Stepwise replacements in a nanobody against a Bacteroidota tetratricopeptide repeat protein

The surface covered by the nanobody consisted mainly of an acid-rich helix near the C-terminus of the target, a tetratricopeptide repeat-containing protein from Bacteroidota, along with the preceding loop and the N-terminus. All structures and outcomes were computed, and no statement about binding rests on a measured affinity.

Target sequence: MNHSEYIKSLENEQMPEGLSVYLQSLWLDKKGEWDRAHGLIDSLPGEDAARLHAYLHRKEGDLSNAGYWYSRVGTDRPDSSLDEEWDELLRYFLGKDGS

Starting nanobody: QVQLQESGGGLVQAGGSLRLSCAASGGIDSIIAMAWFRQAPGKAREFAAGIRAGSGRTDYEDSVKGRFTISRDNAKNTMYLQMNSLKPEDTAVYYCAAASAPYGRRGYEESYYAYWGKGTQVTVSS

Co-folded model of the target and the binder:
């Protein structure tokens, strides 16, 4: 699935099949399903789950918790807007498709 | 594996204009940001202008603000640099660069960009 197809899929009620758990989290978040988006990655280890933790907690306004997760990925809170960060994460995870 | 190819370089008189192009192919959906860097003779390669793939937000190095305009045509997967009011100090090899990892703090850092073109020479005569 490419970026355009993913964006178009947000017009549908049902999430596409075959998305990685990270792409599923971003999809649910954009649909307003924050708790489900967080739940998909909540117990996952690794830097990629930490990237989504950071973004999701920043979006909900828990900046202290978001800061913890940004530090886990070796960065500070980005200067991107929330919408910019979402799109950057989408492109990052689309690039990991097939890994 | 993003591949980048620059074109549009050449010789121009001071005060003139050039438009650089950078065509991107392979893995293009993973491109988060693109930028132009330049390397003048005997100097380090430095950021000139950048653009974010999603938002279209642009950033410019101070010495080019108001003279250079970066843009992107998503349908053609091509980034442009319109360079006006060129000065001899703008003489450099201009490189197209692309990033596919998040959290490039300012996008000015060379290490943020994983993919690079071979460069195109711009020479501004006085």
């Amino acid at each position: 699935m490419n970026h355009s197809e993913y964006i178009k899929s947000l017009e549908n009620e049902q999430m596409p099949e075959g998305l990685s758990v990270y792409l599923q989290s971003l999809w649910l978040d954009k649909k307003g399903e924050w708790d489900r988006a967080h739940g998909l990655i909540d117990s996952l280890p690794g830097e990629d789950a930490a990237r989504l933790h950071a973004y999701l907690h920043r979006k909900e306004g828990d900046l202290s918790n978001a800061g913890y997760w940004y530090s886990r990925v070796g960065t500070d809170r980005p200067d991107s807007s929330l919408d910019e960060e979402w799109d950057e994460l989408l492109r990052y995870f689309l690039g990991k498709d097939g890994s | 594996q993003v591949q980048l190819q620059e074109s549009g370089g050449g010789l121009v008189q001071a005060g003139g204009s050039l438009r650089l192009s950078c065509a991107a192919s392979g893995g293009i959906d993973s491109i988060i940001a693109m930028a132009w860097f330049r390397q003048a003779p005997g100097k380090a390669r430095e950021f000139a202008a950048g653009i974010r793939a999603g938002s279209g937000r642009t950033d410019y190095e101070d010495s080019v603000k108001g003279r250079f305009t970066i843009s992107r045509d998503n349908a053609k997967n091509t980034m442009y640099l319109q360079m006006n009011s060129l000065k001899p100090e703008d003489t450099a090899v201009y490189y197209c660069a692309a990033a596919s990892a998040p959290y490039g703090r300012r996008g000015y850092e060379e290490s943020y960009y994983a993919y690079w073109g071979k460069g195109t020479q711009v020479t501004v005569s006085s």

Both chains were numbered sequentially, without an antibody numbering scheme. In the starting model, CDR1 lay against target Asn2, His3, Glu88, Arg91 and Tyr92. CDR2 presented Arg52 and Arg57 to the target's acidic side chains, while CDR3 reached target Arg51, Tyr92 and the loop around Pro78. Each step altered the working design, meaning the best design up to that point, and was compared with it.

The first step introduced p.Ala101Ile in CDR3, and the variant ranked higher. Alanine had only grazed target Tyr92, whereas isoleucine lightly touched both Tyr92 and Arg51. A larger hydrophobic side chain may have better filled the space beside the aromatic ring, although the contacts remained light. This variant became the working design.

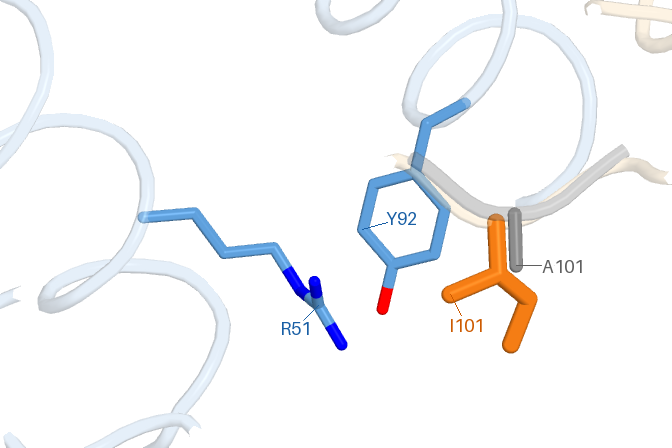
The p.Ala101Ile replacement near target Arg51 and Tyr92, with the old side chain in gray, the new one in orange and target residues in blue. Only one of the repeated predictions is pictured each time, with dashes for its possible hydrogen bonds; the text goes by what most predictions agree on, which may be fewer bonds.

Step 2 combined p.Arg57Ser in CDR2 with p.Arg105Tyr in CDR3, giving a variant expected to be a much weaker binder. Arg57 had formed salt bridges with target Asp79 and Glu84, but serine only brushed Glu84. Arg105 had rested against target Asp79, and tyrosine found no stable partner. Binder Arg52 also lost its salt bridge to Glu88. Removing two positive charges from an acidic surface probably caused the decline, though their separate shares were unknown. Both arginines were retained.

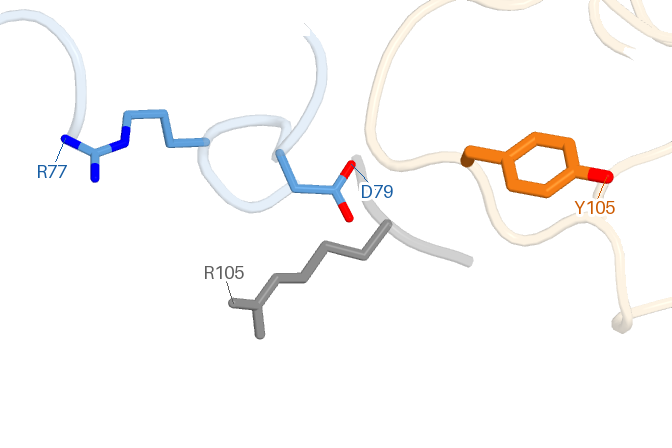
The p.Arg105Tyr replacement with target Arg77 and Asp79.

With p.Ile32Ala in CDR1 and p.Arg52Lys in CDR2, the nanobody was far less likely to bind, by the model. Ile32 had lain against target Glu88 and Arg91, and Arg52 had formed a salt bridge with Glu88. The variant could not be placed reliably on the target. Alanine offers less nonpolar surface, and lysine keeps the charge but lacks arginine's broad hydrogen-bonding group, so either could have been responsible. Neither was kept.

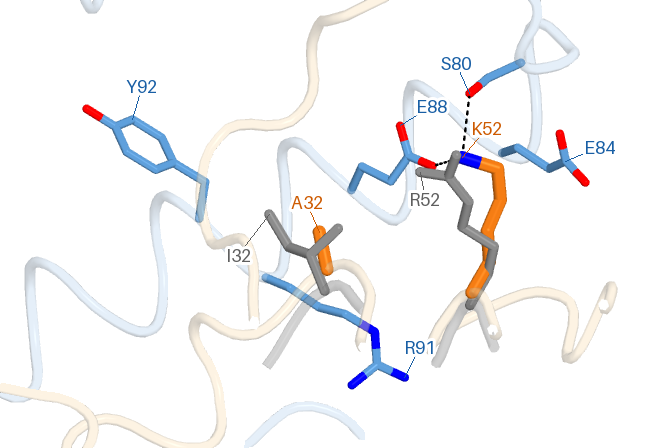
The p.Arg52Lys and p.Ile32Ala replacements with target Ser80, Glu84, Glu88, Arg91 and Tyr92.

Step 4, p.Asp29Tyr in CDR1, ranked far lower and was discarded. Aspartate had fitted against target Asn2 and His3 and formed a hydrogen bond to the His3 backbone. Tyrosine kept only the Asn2 contact, and binder Ala53 came away from target Arg91. The bulky ring apparently could not stand in for a short hydrogen-bond acceptor at the target's N-terminus.

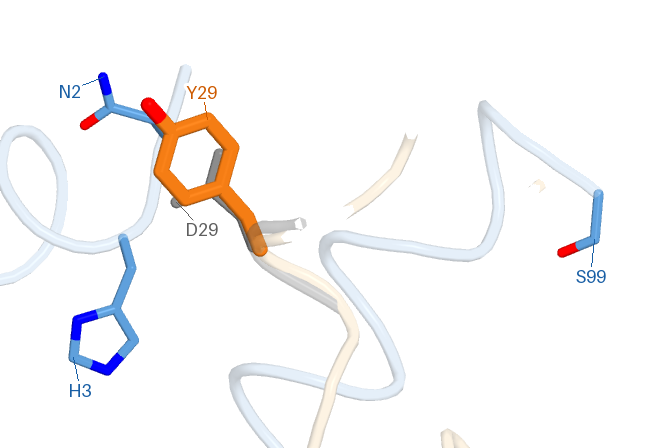
The p.Asp29Tyr replacement with target Asn2, His3 and Ser99.

The CDR3 replacement p.Pro102Ile was expected to make a much weaker binder. Proline had sat against target Tyr92, and isoleucine kept that contact while adding Glu88 and Leu89. The wider contact did not explain the result. Proline restricts the backbone, so its removal may have cost the loop a favorable shape. Pro102 stayed.

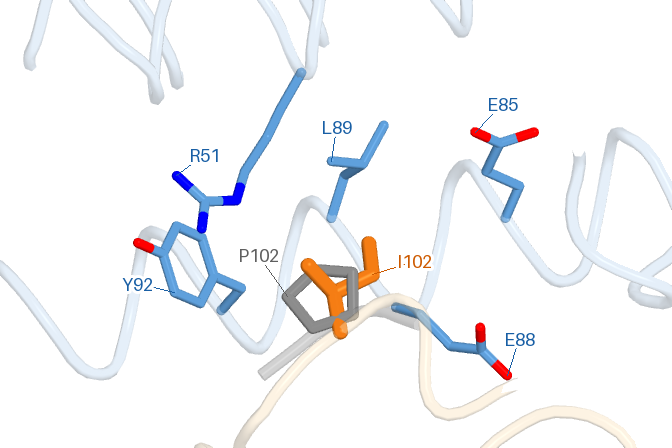
The p.Pro102Ile replacement with target Arg51, Glu85, Glu88, Leu89 and Tyr92.

Step 6 paired p.Ala53Val in CDR2 with p.Ser100Asn in CDR3, and the model rated the variant more likely to bind. Valine touched target Arg91 more lightly than alanine had, and asparagine, like serine, only skimmed Tyr92. Binder Arg52 gained a hydrogen bond to target Ser80 and lost its salt bridge to Glu88. These shifts offered no clear explanation, and neither replacement could be credited alone. Both entered the working design.

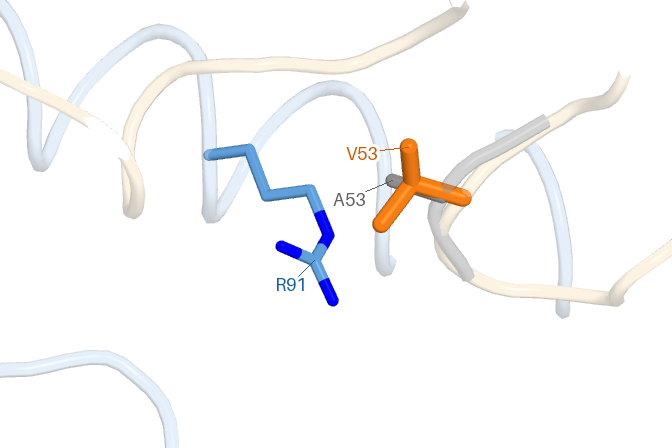
The p.Ala53Val replacement beside target Arg91.

The adjacent CDR3 replacements p.Tyr103Gly and p.Gly104Ser left the ranking about unchanged. The backbone of Tyr103 had been hydrogen-bonded to target Glu88, which glycine only grazed. Gly104 had made faint contacts with target Asp76, Pro78, Asp79 and Glu88, whereas serine formed hydrogen bonds to the side chain and backbone of Asp79. Binder Arg52 exchanged Asp79 and Ser80 for Glu88, and binder Arg105 settled against Asp79. Gains and losses may have balanced, and the pair was not adopted.

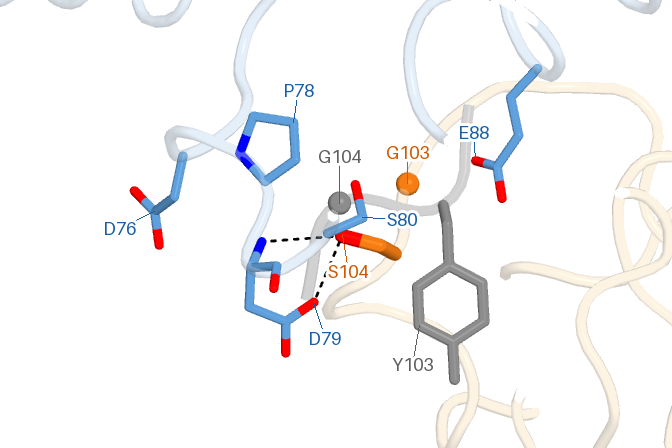
The p.Gly104Ser and p.Tyr103Gly replacements with target Asp76, Pro78, Asp79, Ser80 and Glu88.

Step 8 introduced p.Gly104Pro, and this variant was expected to be a stronger binder. Glycine's faint contacts with the target loop and Glu88 disappeared, and proline made no persistent contact of its own. Any benefit was therefore probably indirect, perhaps from stiffening CDR3 in a shape suited to the target. Pro104 was carried forward.

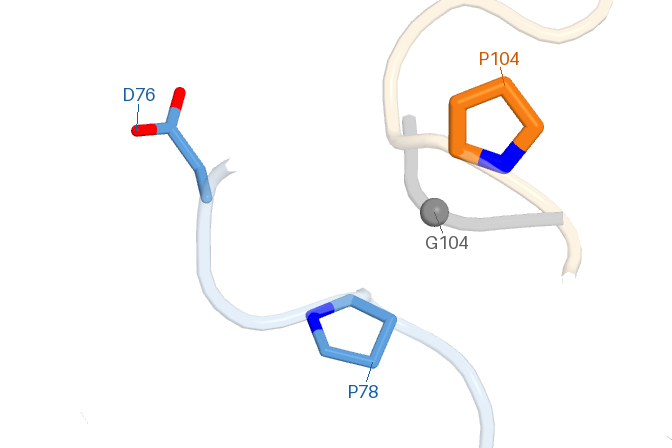
The p.Gly104Pro replacement with target Asp76 and Pro78.

After p.Pro102Ala, the design ranked far lower. Proline had contacted target Arg51 and Tyr92, and alanine retained only Tyr92. Binder Tyr103 picked up hydrogen bonds to target Glu85 and the Arg51 backbone, but binder Asp29 lost its hold on His3 and Arg52 its bond to Ser80. Both a larger and a smaller side chain had now fared poorly here, suggesting that the proline ring itself mattered. It was retained.

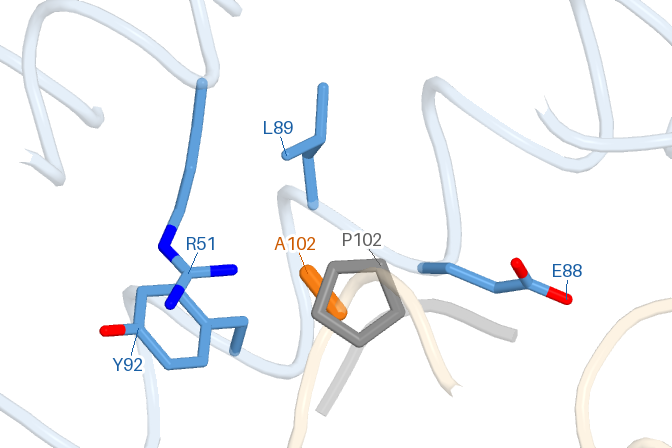
The p.Pro102Ala replacement with target Arg51, Glu88, Leu89 and Tyr92.

Step 10 placed p.Ile31Pro in CDR1, which made binding much less likely, by the model. Both residues made only marginal contact with target Arg91. Nearby, however, binder Asp29 lost Asn2 and His3, and new contacts from binder Ser30 to Arg91 and from Pro102 to Glu88 and Leu89 did not compensate. Proline may have bent CDR1 away from the target's N-terminus, and it was not kept.

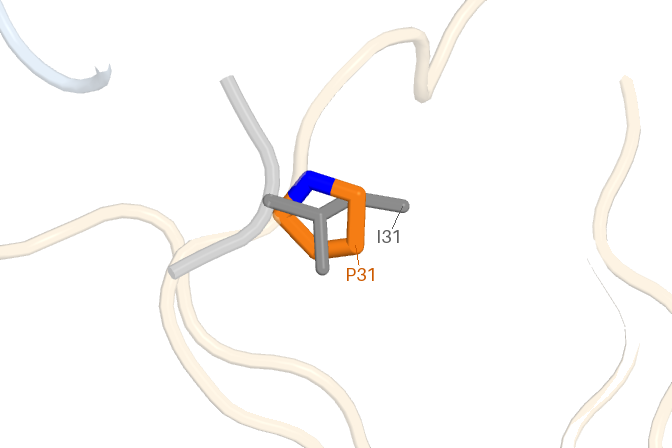
The p.Ile31Pro replacement, with no target residue close enough to be drawn.

The neighboring replacement p.Ile32Leu ranked far below the working design and was set aside. Leucine contacted the same target residues as isoleucine: Glu88, Arg91 and Tyr92. Elsewhere, binder Asp29 fitted less closely against His3, and the hydrogen bonds from binder Arg52 to Ser80 and from Ser55 to Glu84 were lost. Moving the side-chain branch point may have shifted how the whole nanobody sat.

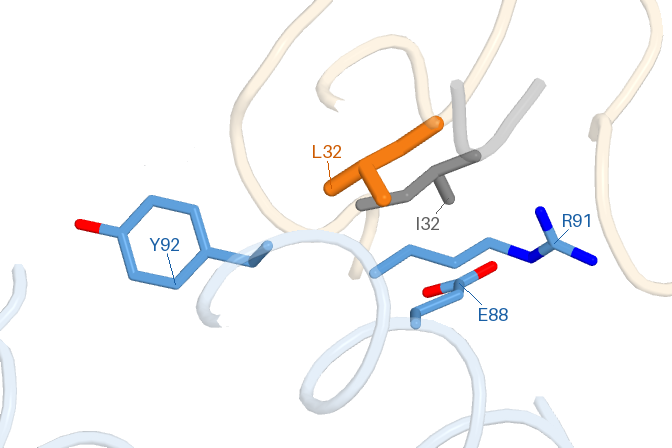
The p.Ile32Leu replacement with target Glu88, Arg91 and Tyr92.

Step 12 combined p.Asp29Glu and p.Ile31Asp in CDR1, and a much weaker binder was predicted. The longer glutamate lost the hydrogen bond to the His3 backbone and only brushed target Asn2, His3 and Arg91. Aspartate at 31, like isoleucine, hardly reached Arg91. Binder Arg52 and Arg57 both lost their salt bridges to Asp79. Extra length at 29 or extra charge at 31 could have unsettled the interface, and the pair was dropped.

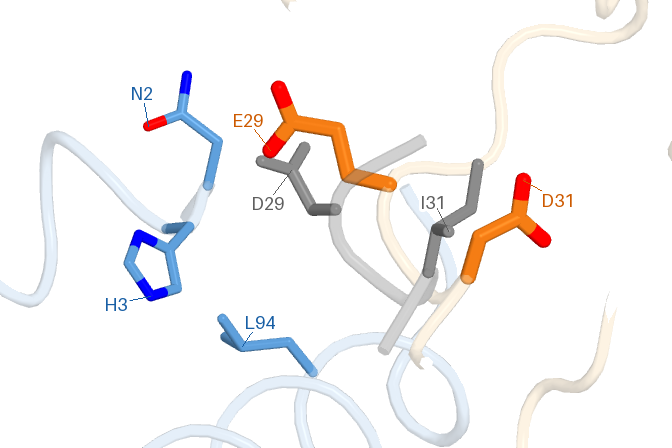
The p.Asp29Glu and p.Ile31Asp replacements with target Asn2, His3 and Leu94.

With p.Ile31Val, the nanobody was about as likely to bind as before, by the model. Valine kept the same slight contact with target Arg91, and nothing changed elsewhere. As a smaller branched hydrophobic residue, it probably supported CDR1 much as isoleucine did. The working design kept Ile31.

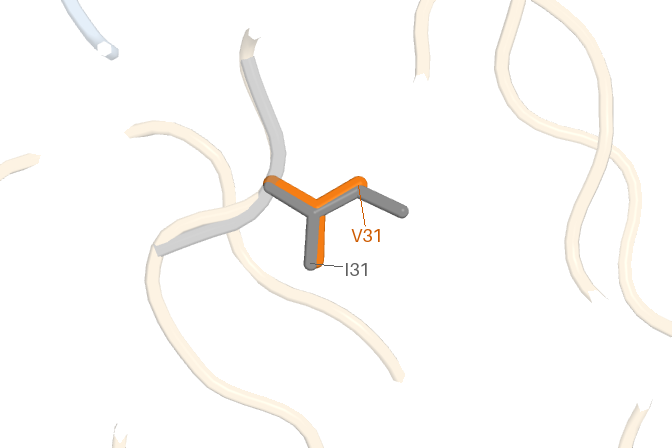
The p.Ile31Val replacement, with no target residue near enough to be shown.

Step 14, p.Tyr103Lys in CDR3, ranked much lower. The backbone hydrogen bond to target Glu88 gave way to a faint contact, and binder Arg52 lost its bond to Ser80. Despite the acidic surroundings, lysine formed no salt bridge, suggesting that a positive charge helped only where it could be positioned well. Tyr103 remained.

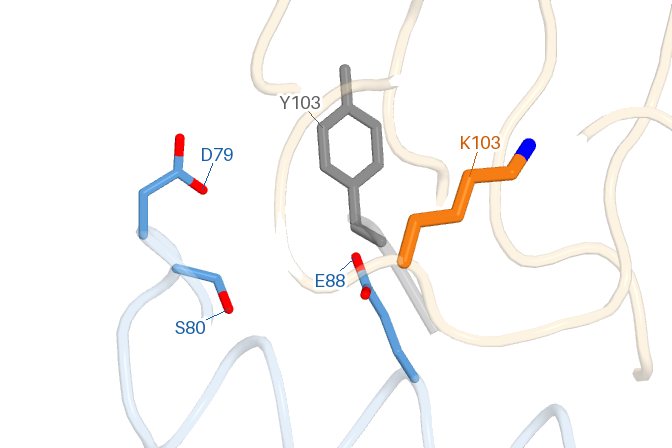
The p.Tyr103Lys replacement with target Asp79, Ser80 and Glu88.

The p.Ile31Glu variant was expected to be a far weaker binder and was not adopted. Glutamate, like isoleucine, only grazed target Arg91 and made no salt bridge with it, while binder Asp29 lost its hydrogen bond to the His3 backbone. Together with the proline, aspartate and valine variants, this suggested that position 31 served mainly to shape CDR1 and suited a branched nonpolar residue.

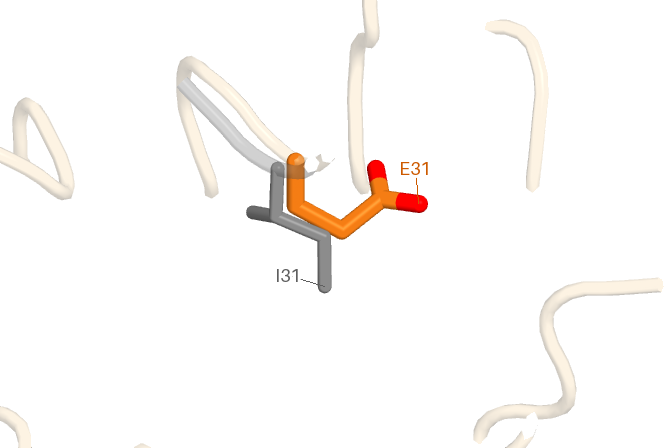
The p.Ile31Glu replacement, with no target residue within drawing range.

Step 16 introduced p.Tyr103Ala, and the modelled likelihood of binding fell sharply. Alanine lost the backbone hydrogen bond to target Glu88 and touched Pro78 and Glu88 only lightly. Binder Arg52 lost both Asp79 and Ser80. Tyrosine may have helped hold this region in place, and it was kept. Glycine had been tolerated here despite similar losses, but only alongside Ser104, whose bonds to Asp79 may have compensated.

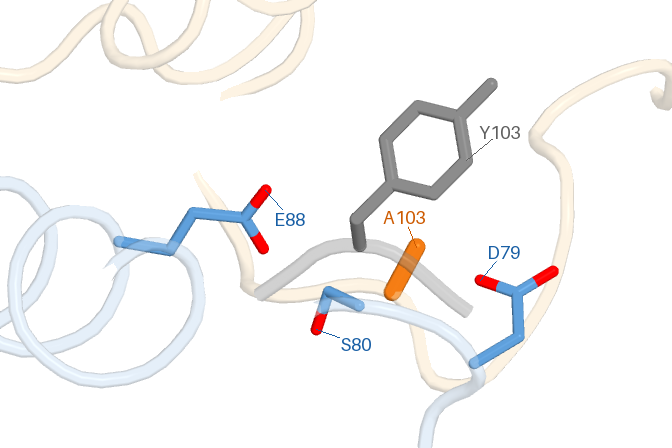
The p.Tyr103Ala replacement with target Asp79, Ser80 and Glu88.

The CDR2 pair p.Arg52Tyr and p.Gly54Leu ranked far lower and was discarded. Arg52 had supplied a salt bridge to target Asp79 and a hydrogen bond to Ser80, while Gly54 had lain in slight contact with Asp87 and Arg91. No dependable binding position emerged for the variant. Loss of the charge, crowding by leucine or both could have accounted for this.

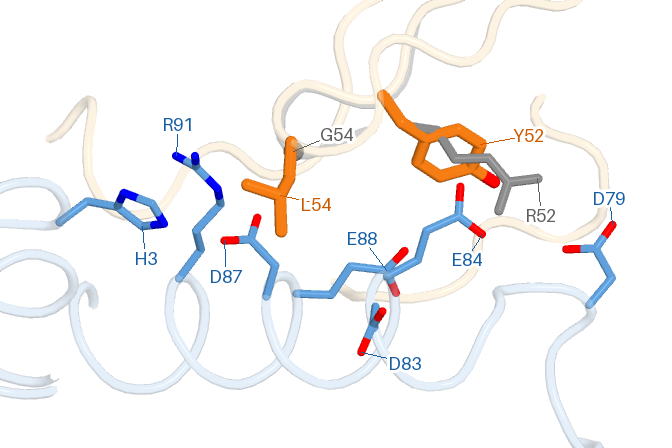
The p.Gly54Leu and p.Arg52Tyr replacements, laid onto the earlier design's pose, with target His3, Asp79, Asp83, Glu84, Asp87, Glu88 and Arg91.

Step 18 applied p.Asp29Tyr to the updated working design, and the variant was again expected to be a much weaker binder. Tyrosine kept target Asn2 but lost the contact and hydrogen bond with His3. Binder Pro102 gained Glu88, while Arg105 lost its hydrogen bond to the target Arg77 backbone. The same result in two backgrounds supported a specific role for Asp29, which was retained.

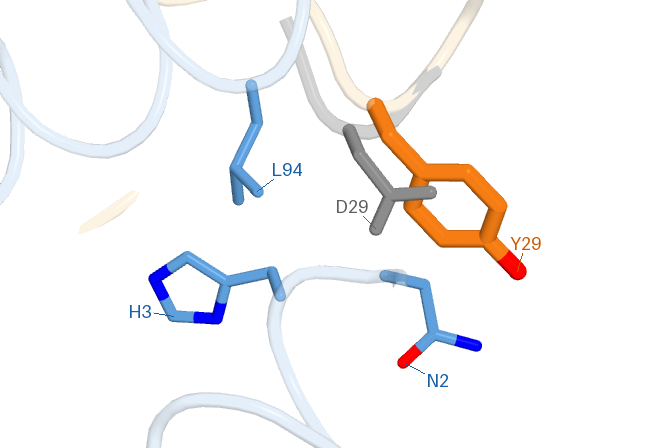
The p.Asp29Tyr replacement with target Asn2, His3 and Leu94.

The best design overall was the one reached at step 8, carrying p.Ala53Val, p.Ser100Asn, p.Ala101Ile and p.Gly104Pro. It ranked far higher than the starting nanobody, and its interface was predicted with confidence.

Final nanobody: QVQLQESGGGLVQAGGSLRLSCAASGGIDSIIAMAWFRQAPGKAREFAAGIRVGSGRTDYEDSVKGRFTISRDNAKNTMYLQMNSLKPEDTAVYYCAAANIPYPRRGYEESYYAYWGKGTQVTVSS

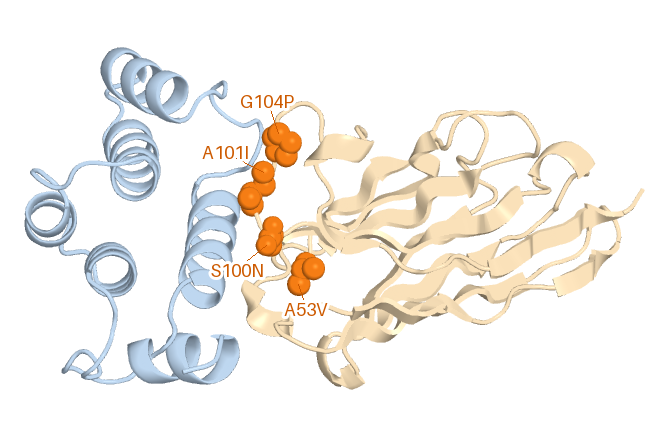
The whole final complex, with the target in pale blue, the binder in pale orange and side chains that differ from the start as orange spheres.

The predictions favored a binder that met three parts of this target. The acidic patch was matched by Arg52 and Arg57, which paired with target Asp79, while Arg57 and Ser55 engaged Glu84. These arginines were only ever replaced alongside other residues, so their individual importance remained an inference. The helix face bearing target Glu88, Arg91 and Tyr92 suited closely fitting nonpolar side chains, namely Ile32, Ile101 and Pro102, with Tyr103 adding a backbone hydrogen bond to Glu88. The target's N-terminus favored the short acceptor Asp29, backed by isoleucine or valine at 31.

Behind these contacts, the model preferred proline at 104 and, as a pair, Val53 and Asn100. It disfavored longer or bulkier residues at 29, proline or acidic residues at 31, leucine at 32, isoleucine or alanine at 102, lysine or alanine at 103, and combinations that removed interface arginines. Preserving loop shape and the existing polar bonds appeared to matter more than adding contacts.